A tyrosine on a β-strand is the only aromatic residue at this binding site on a PqqD family protein from Chloroflexota. Beside it lies a patch of leucines, bordered by the acidic side chains of a helix. All structures and binding effects described here are computed predictions, with no experimental measurement behind them.

Target sequence: MTQHLERTYIRRRSDVASRIIEGEAIIVKIKTGENYSLNRVGALVWQMADGTHTLVDIVTAIMDRYDITVDQAQADLSELVSELEREQLVEVGEAPLHS

Starting nanobody (VHH): DVQLVESGGGLVQAGGSLRLSCAASGFTFGTAIMYWGRQAPGKGREWVSGISRFGSFTAYASSVKGRFTISRDNAKNTLYLQMNNLKPEDTALYYCVKPSPDDDSLYLKDEDFAYWGQGTQVTVSS

Modelled complex:
């Protein structure tokens, strides 16, 4: 298993467009028109997906705003990151990601 | 055995709304990505919408985006589709769909290996 939260970074891909509306994210792949929606917690993750935050940073942000356990936040985050990567909406790396 | 039982279909005027339900059993519902699909008369089956196992991440076919809302209640093992502003082209048999174990995307890829319910008929008149 490759999820080392303290050195895993995520970055929104440049070929998607997105907008935050009332704390929720709307995401569209520019070339295909495929669309996705994220609820408030997912939108927080999306906003922090700029290549400069580790997954530990993101777990901390989730726990600062929502009343959930660290185990629940880690599990939910790991699942969401896997889903976003599978849909080709983010890049994942083990060092800060720069353009 | 996987069982998916759809309900809530019917006849509705264009511009109207319907809410579909799907009762799921025979698997651990809360650990599965779920979809709605449909089949219009004389056409093949079409993926309509997908939802992540916890409901936080959703996707829609472009033809229904902004009009349909997928949701789930894991405590009740139930999947929902709220359909608003219905159009005659939405007329179809609507199916609750569970992916094959190898399909893990919100966009249904392996429809032939997925589990489809018996469907509920939606008819939109002009």
């Amino acid at each position: 298993m490759t999820q080392h939260l303290e050195r895993t970074y995520i970055r929104r891909r440049s070929d998607v467009a997105s907008r935050i509306i009332e704390g929720e994210a709307i995401i569209v792949k520019i070339k295909t028109g495929e669309n996705y929606s994220l609820n408030r917690v997912g939108a927080l993750v999306w906003q922090m997906a700029d290549g400069t935050h580790t997954l530990v940073d993101i777990v901390t942000a989730i726990m600062d705003r929502y009343d959930i356990t660290v185990d629940q936040a880690q599990a939910d985050l790991s699942e969401l990151v896997s889903e976003l990567e599978r849909e080709q909406l983010v890049e994942v790396g083990e060092a800060p990601l720069h353009s | 055995d996987v069982q998916l039982v759809e309900s809530g279909g019917g006849l509705v005027q264009a511009g109207g709304s319907l809410r579909l339900s799907c009762a799921a059993s025979g698997f651990t519902f809360g650990t599965a990505i779920m979809y709605w699909g449909r089949q219009a008369p004389g056409k093949g089956r079409e993926w309509v919408s997908g939802i992540s196992r916890f409901g936080s991440f959703t996707a829609y076919a472009s033809s229904v985006k902004g009009r349909f809302t997928i949701s789930r209640d894991n405590a009740k093992n139930t999947l929902y589709l709220q359909m608003n502003n219905l159009k005659p082209e939405d007329t179809a048999l609507y199916y609750c769909v569970k992916p094959s174990p190898d399909d893990d995307s919100l966009y249904l890829k392996d429809e032939d290996f997925a589990y489809w319910g018996q469907g509920t008929q939606v008819t939109v008149s002009s």

That tyrosine is Tyr36. The binder's Phe57, in CDR2, rests against it and the leucines, while Ser56 and Thr58 pair their backbones with target Asn39 and Ser37. CDR3 reaches target Arg86, Glu87 and the strand around Tyr36. Each round mutates the working design, the best so far, and only improvements are carried forward.

## Round 1: Positions 52 and 107

Binder Ser52 to Lys and Tyr107 to Asn greatly reduce predicted binding, and no reliable pose emerges. Tyr107, in CDR3, lies against target Glu34 and Tyr36, packing that a small amide probably cannot replace. Ser52, in CDR2, only grazes target Glu83, and lysine may lack room there.

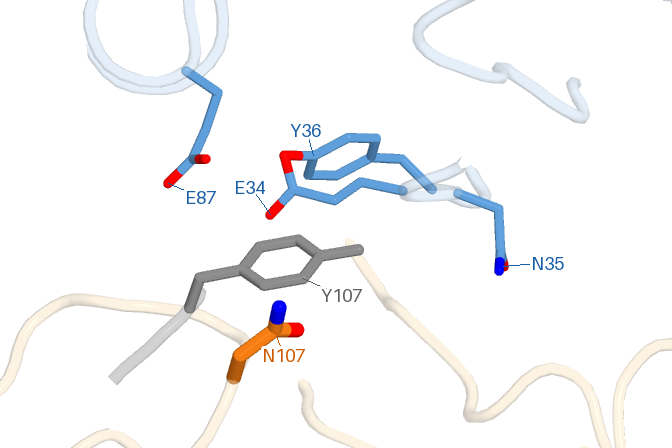
Tyr107 to Asn beside target Glu34, Asn35 and Tyr36, with the old side chain gray, the new one orange and target residues blue. The close-ups each come from a single predicted structure, whose polar contacts are dashed; only those that persist from model to model count as bonds in the text.

## Round 2: Positions 57 and 58

With binder Phe57 to Tyr and Thr58 to Glu, predicted binding is much weaker. The pose is uncertain, but the new hydroxyl could be stranded among target Leu38, Leu80 and Leu84. Glutamate also brings negative charge toward an acidic site.

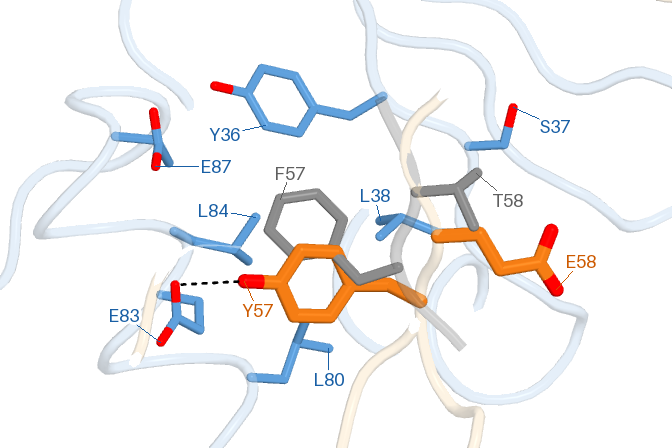
Phe57 to Tyr and Thr58 to Glu near target Tyr36, Ser37 and Leu38.

## Round 3: Positions 56 and 105

Binder Ser56 to Pro and Ser105 to Asp sharply weaken predicted binding, leaving no dependable model. Proline lacks an amide hydrogen and may disrupt backbone pairing with target Asn39. In CDR3, aspartate would replace a hydrogen bond to target Glu87 with likely repulsion.

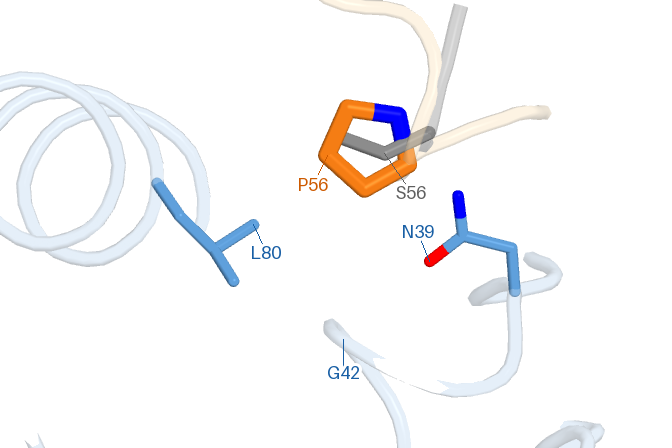
Ser56 to Pro near target Asn39, Gly42 and Leu80.

## Round 4: Positions 56 and 107

Binder Ser56 to Gln and Tyr107 to Trp reduce predicted binding. The nanobody docks differently: Trp107 gives up target Glu34 and reaches Leu38 and Leu84, while Gln56 meets target Ile68 and Asp76. The indole may compete for the patch that binder Phe57 covers in the working design.

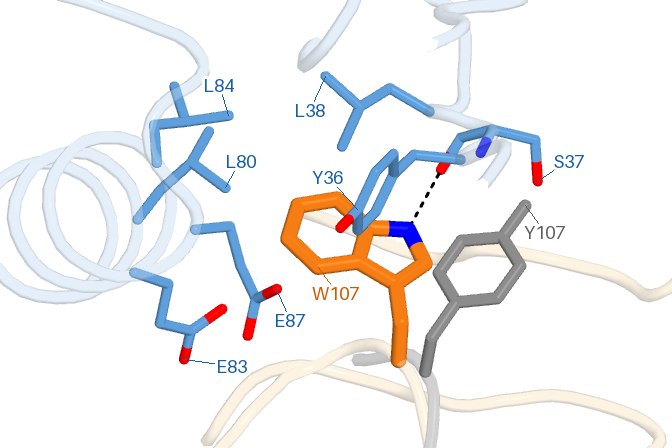
Tyr107 to Trp near target Tyr36, Leu38 and Leu84, with the old binder laid onto the new pose.

## Round 5: Positions 56 and 57

After binder Ser56 to Gly and Phe57 to Ser, predicted binding is far weaker and the complex cannot be placed with confidence. Serine is probably too small and polar to cover the target's leucines, and glycine may loosen the backbone that pairs with target Asn39.

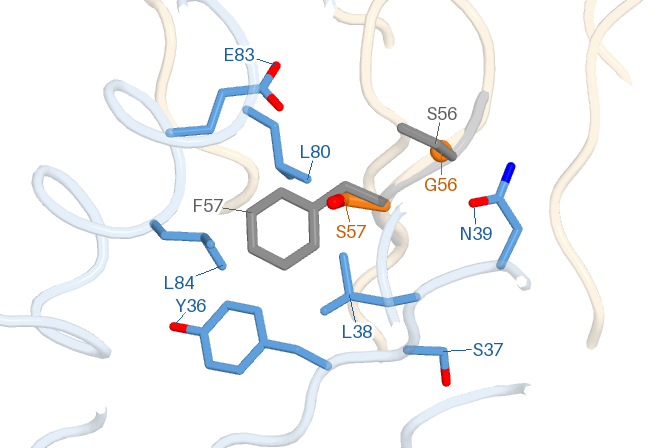
Phe57 to Ser and Ser56 to Gly, overlaid on the earlier pose, near target Tyr36, Leu38 and Asn39.

## Round 6: Positions 53 and 56

Binder Arg53 to Tyr and Ser56 to Gln, both in CDR2, weaken predicted binding. Tyr53 still touches target Glu79 but cannot keep the salt bridge, a plausible cost. Gln56 retains the backbone bond to target Asn39, while binder Ala59 and Tyr60 lose contacts with the target strand.

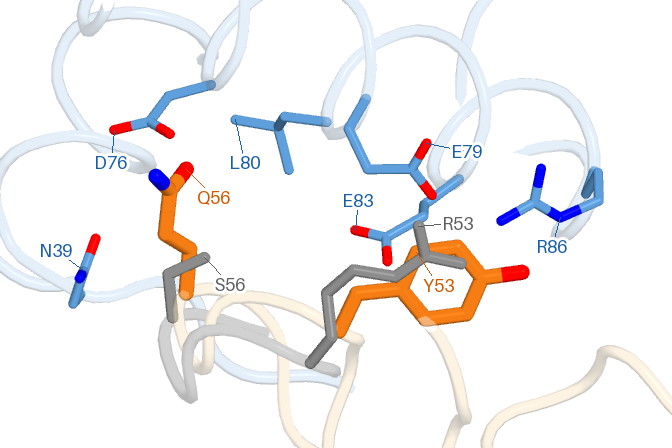
Ser56 to Gln and Arg53 to Tyr near target Asn39, Glu79 and Glu83.

## Round 7: Positions 57 and 104

With binder Phe57 to Leu and Asp104 to Val, predicted binding is greatly improved, and this becomes the working design. Leu57 keeps target Tyr36, Leu38 and Leu84 but sheds the ring's other contacts. Binder Ser52 and Arg53 gain hydrogen bonds to target Glu83, suggesting that the smaller side chain lets CDR2 settle against the helix, although binder Ala59 and Tyr60 lose strand contacts. Val104, in CDR3, touches target Arg86 without the former salt bridge. Neither mutation is tested alone.

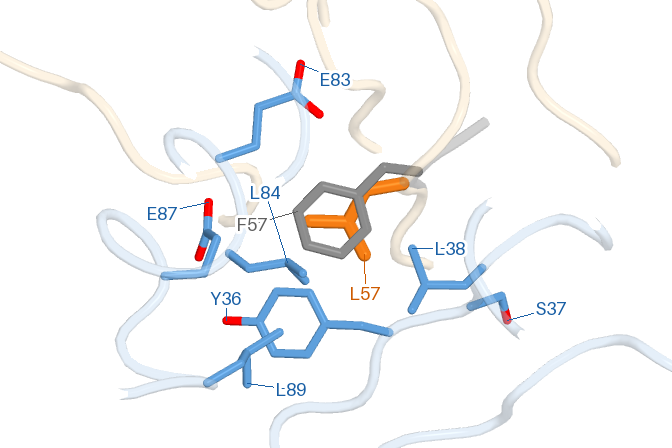
Phe57 to Leu among target Tyr36, Leu38 and Leu84.

## Round 8: Positions 53 and 106

Binder Arg53 to Asp and Leu106 to Lys leave predicted binding much reduced, with no trustworthy pose. Aspartate would face target Glu79 with a like charge in place of a salt bridge. Lysine may poorly replace the CDR3 leucine that rests on target Tyr36 and Glu87.

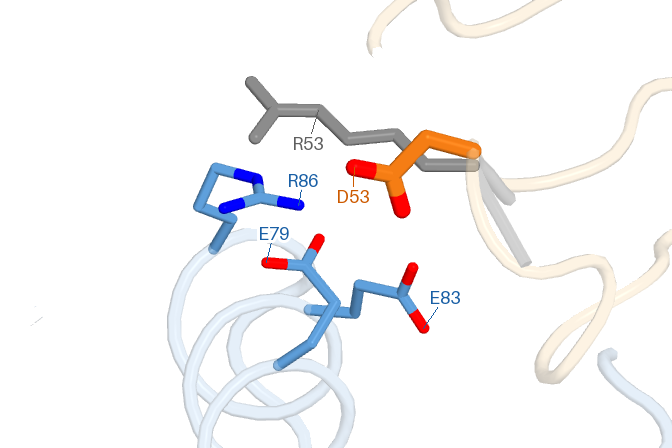
Arg53 to Asp, overlaid on the earlier pose, near target Glu79, Glu83 and Arg86.

## Round 9: Positions 105 and 107

Binder Ser105 to Leu and Tyr107 to Asn make predicted binding far weaker. No pose is convincing, but both mutations plausibly loosen CDR3. Leucine has no hydroxyl to offer target Glu87, and asparagine has no ring to spread over target Glu34, Asn35 and Tyr36.

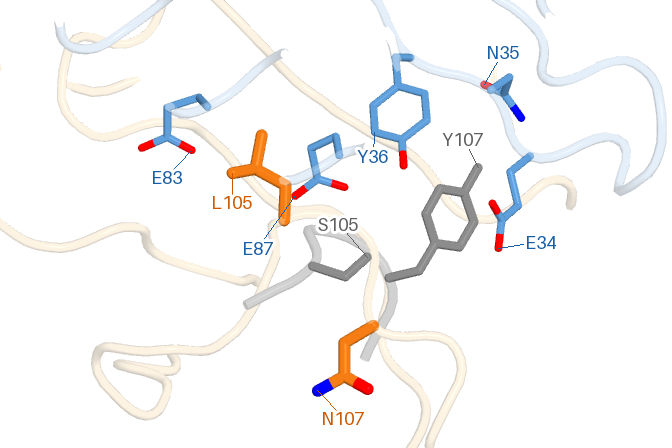
Tyr107 to Asn and Ser105 to Leu near target Glu34, Tyr36 and Glu87.

## Round 10: Positions 56 and 106

Following binder Ser56 to Ile and Leu106 to Arg, predicted binding is sharply reduced. In an altered pose, Ile56 lies against target Val41, Ile68, Gln72 and Asp76. Arg106 loses the leucine's contacts with target Tyr36 and Glu87 and sits near target Arg86, which probably repels it.

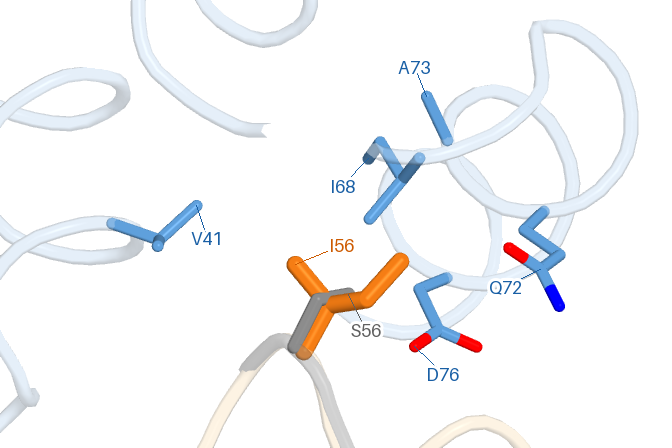
Ser56 to Ile near target Val41, Ile68 and Asp76, with the old binder laid onto the new pose.

## Round 11: Positions 56 and 107

Binder Ser56 to His and Tyr107 to Ile strengthen predicted binding, and both join the working design. His56 keeps the backbone pairing, adds hydrogen bonds to target Asn39 and Asp76, and leans on target Val41 and Leu80. Binder Phe54 also gains contact with target Asp76. Ile107 retains only target Glu34, so the contacts point toward histidine, though the two effects cannot be separated.

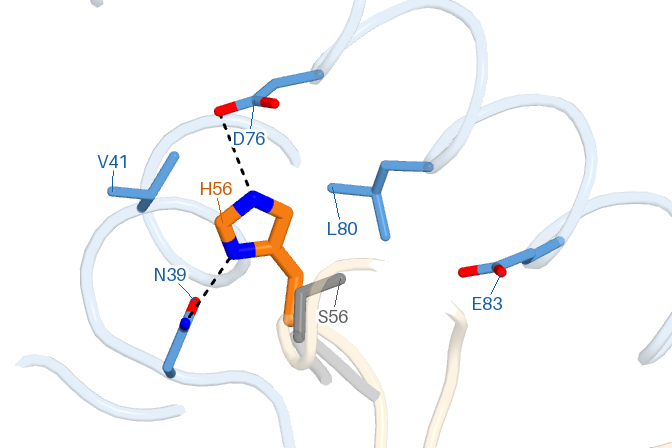
Ser56 to His among target Asn39, Val41, Asp76 and Leu80.

## Round 12: Positions 56 and 57

With binder His56 to Gly and Leu57 to Phe, predicted binding is weaker. Glycine keeps only the backbone bond to target Asn39. Phenylalanine reaches further, to target Glu87 and Leu89, but binder Ser52 and Arg53 lose their bonds to target Glu83. The larger ring may hold the loop off the helix.

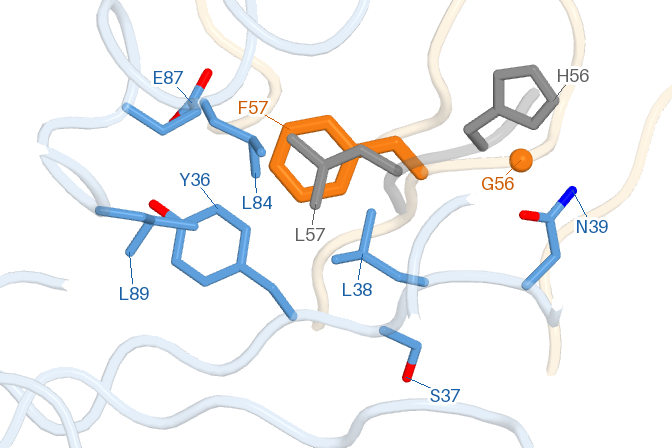
Leu57 to Phe and His56 to Gly near target Tyr36, Asn39 and Leu89.

## Round 13: Positions 55 and 56

Binder Gly55 to His and His56 to Gln greatly weaken predicted binding. Position 55 merely brushes target Asn39 either way, but the CDR2 turn may need glycine's flexibility. Gln56 misses target Val41, Asp76 and Leu80, and binder Ser52 and Arg53 again release target Glu83.

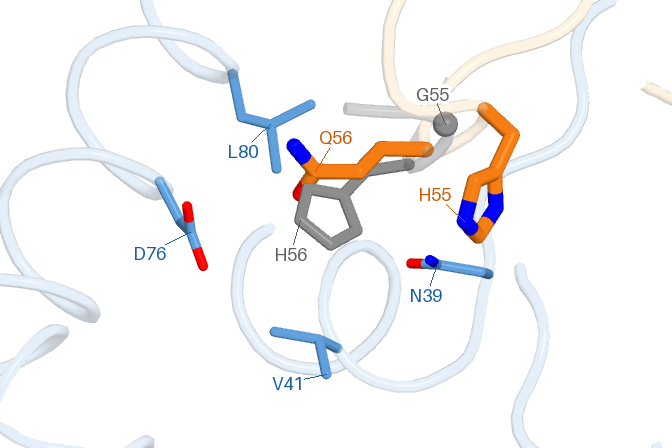
His56 to Gln and Gly55 to His near target Asn39, Val41 and Asp76.

## Round 14: Positions 56 and 57

After binder His56 to Ser and Leu57 to Ser, predicted binding is much reduced and the pose is unresolved. Earlier working designs tolerate Ser56, so suspicion falls more on Ser57, which offers little nonpolar surface to target Tyr36, Leu38 and Leu84.

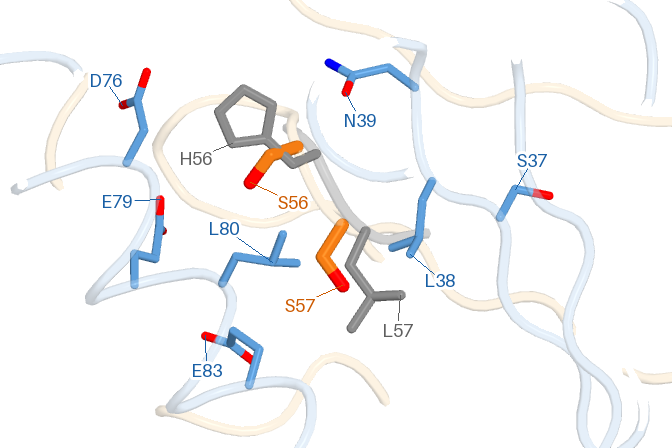
His56 to Ser and Leu57 to Ser, overlaid on the earlier pose, near target Leu38, Asn39 and Asp76.

## Round 15: Positions 59 and 107

Binder Ala59 to Glu and Ile107 to Arg give far weaker predicted binding. Glu59, in CDR2, still touches target Tyr36 but lies near target Glu34 and Glu87, probably paying for the like charges. Arg107 hardly reaches target Glu34 despite its opposite charge, and binder Ser105 loses its bond to target Glu87.

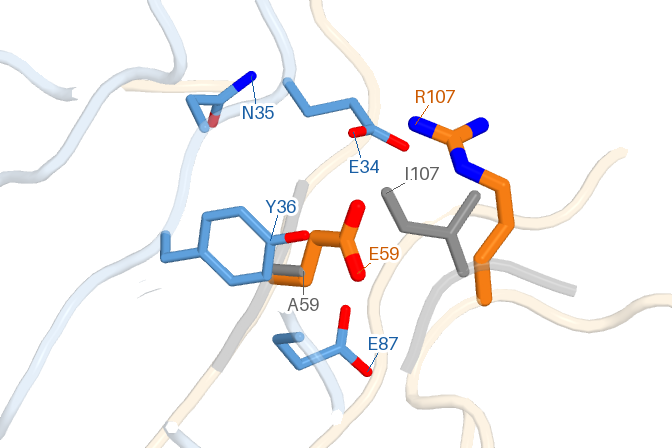
Ala59 to Glu and Ile107 to Arg near target Glu34, Tyr36 and Glu87.

## Round 16: Positions 56 and 57

With binder His56 to Tyr and Leu57 to Val, predicted binding is greatly reduced. Tyr56 preserves much of histidine's role, including a hydrogen bond to target Asp76. Val57 reaches only target Leu38, losing Tyr36, Glu83 and Leu84, so its shortness seems the likelier cause.

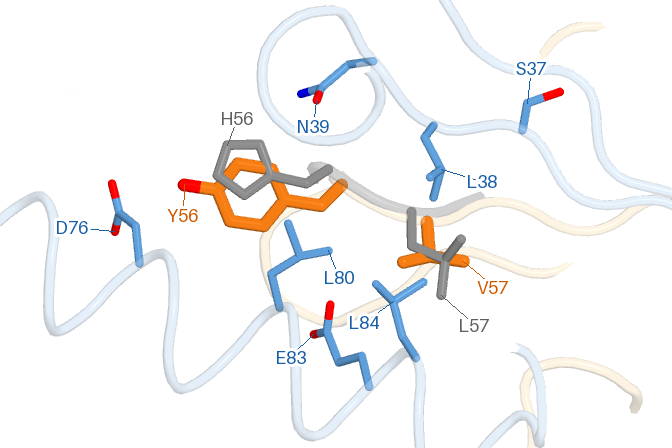
His56 to Tyr and Leu57 to Val near target Leu38, Asp76 and Leu84.

## Round 17: Positions 56 and 57

Binder His56 to Gln and Leu57 to Tyr sharply reduce predicted binding, and no credible complex results. Glutamine probably forfeits histidine's packing against target Val41 and Leu80, while tyrosine would press a bulky, polar-tipped ring into the leucine patch.

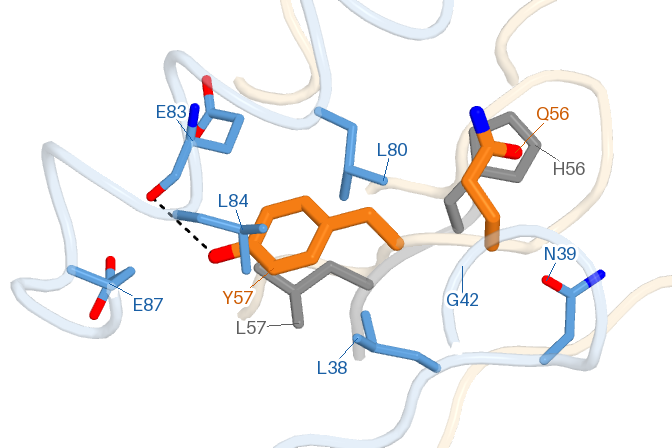
Leu57 to Tyr and His56 to Gln near target Leu38, Asn39 and Leu84.

## Round 18: Positions 52 and 104

Binder Ser52 to Gly and Val104 to Asp improve predicted binding, and both are kept. Whereas valine by now scarcely meets target Arg86, aspartate restores the salt bridge, packing and a backbone hydrogen bond. This may outweigh the bond to target Glu83 that Gly52 gives up, although glycine could contribute in its own right.

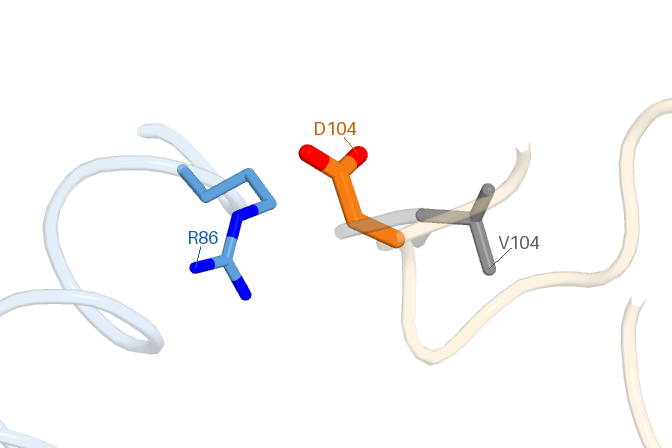
Val104 to Asp beside target Arg86.

## What the target wants

The best design overall comes from round 18: DVQLVESGGGLVQAGGSLRLSCAASGFTFGTAIMYWGRQAPGKGREWVSGIGRFGHLTAYASSVKGRFTISRDNAKNTLYLQMNNLKPEDTALYYCVKPSPDDDSLILKDEDFAYWGQGTQVTVSS

It carries Ser52 to Gly, Ser56 to His, Phe57 to Leu and Tyr107 to Ile. Its interface is modelled with confidence, and its predicted binding is much stronger than at the start.

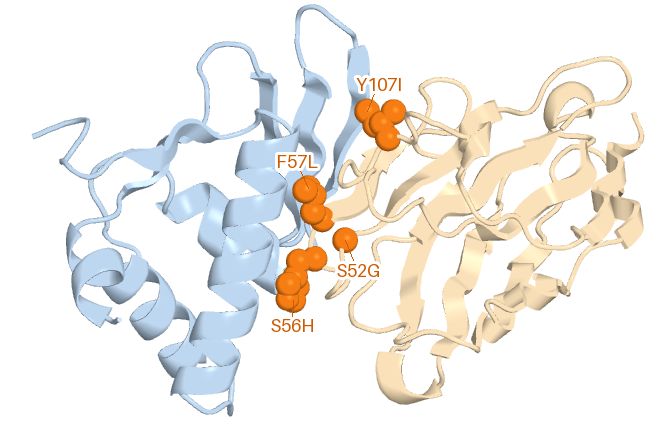
The final complex, target pale blue and binder pale orange, with side chains that differ from the start as orange spheres.

The predictions favor a CDR2 that pairs its backbone with target Ser37 and Asn39 and sets a medium-sized hydrophobic side chain against target Tyr36, Leu38 and Leu84. Leucine suits this role at binder position 57 and phenylalanine is tolerated, whereas variants with serine, valine or tyrosine fare badly. At binder position 56 they favor histidine, which both packs and hydrogen-bonds.

Around this core, they favor binder Arg53 opposite target Glu79, binder Asp104 opposite target Arg86, and binder Ser105 and Leu106 against target Glu87. The binder's position 107 accommodates isoleucine or tyrosine, while its positions 52, 55 and 59 are small in the best design.

The predictions disfavor acids at binder positions 53, 58, 59 and 105, positive charges at 106 and 107, and proline at 56. Because every round pairs two mutations, these preferences for single positions remain inferences.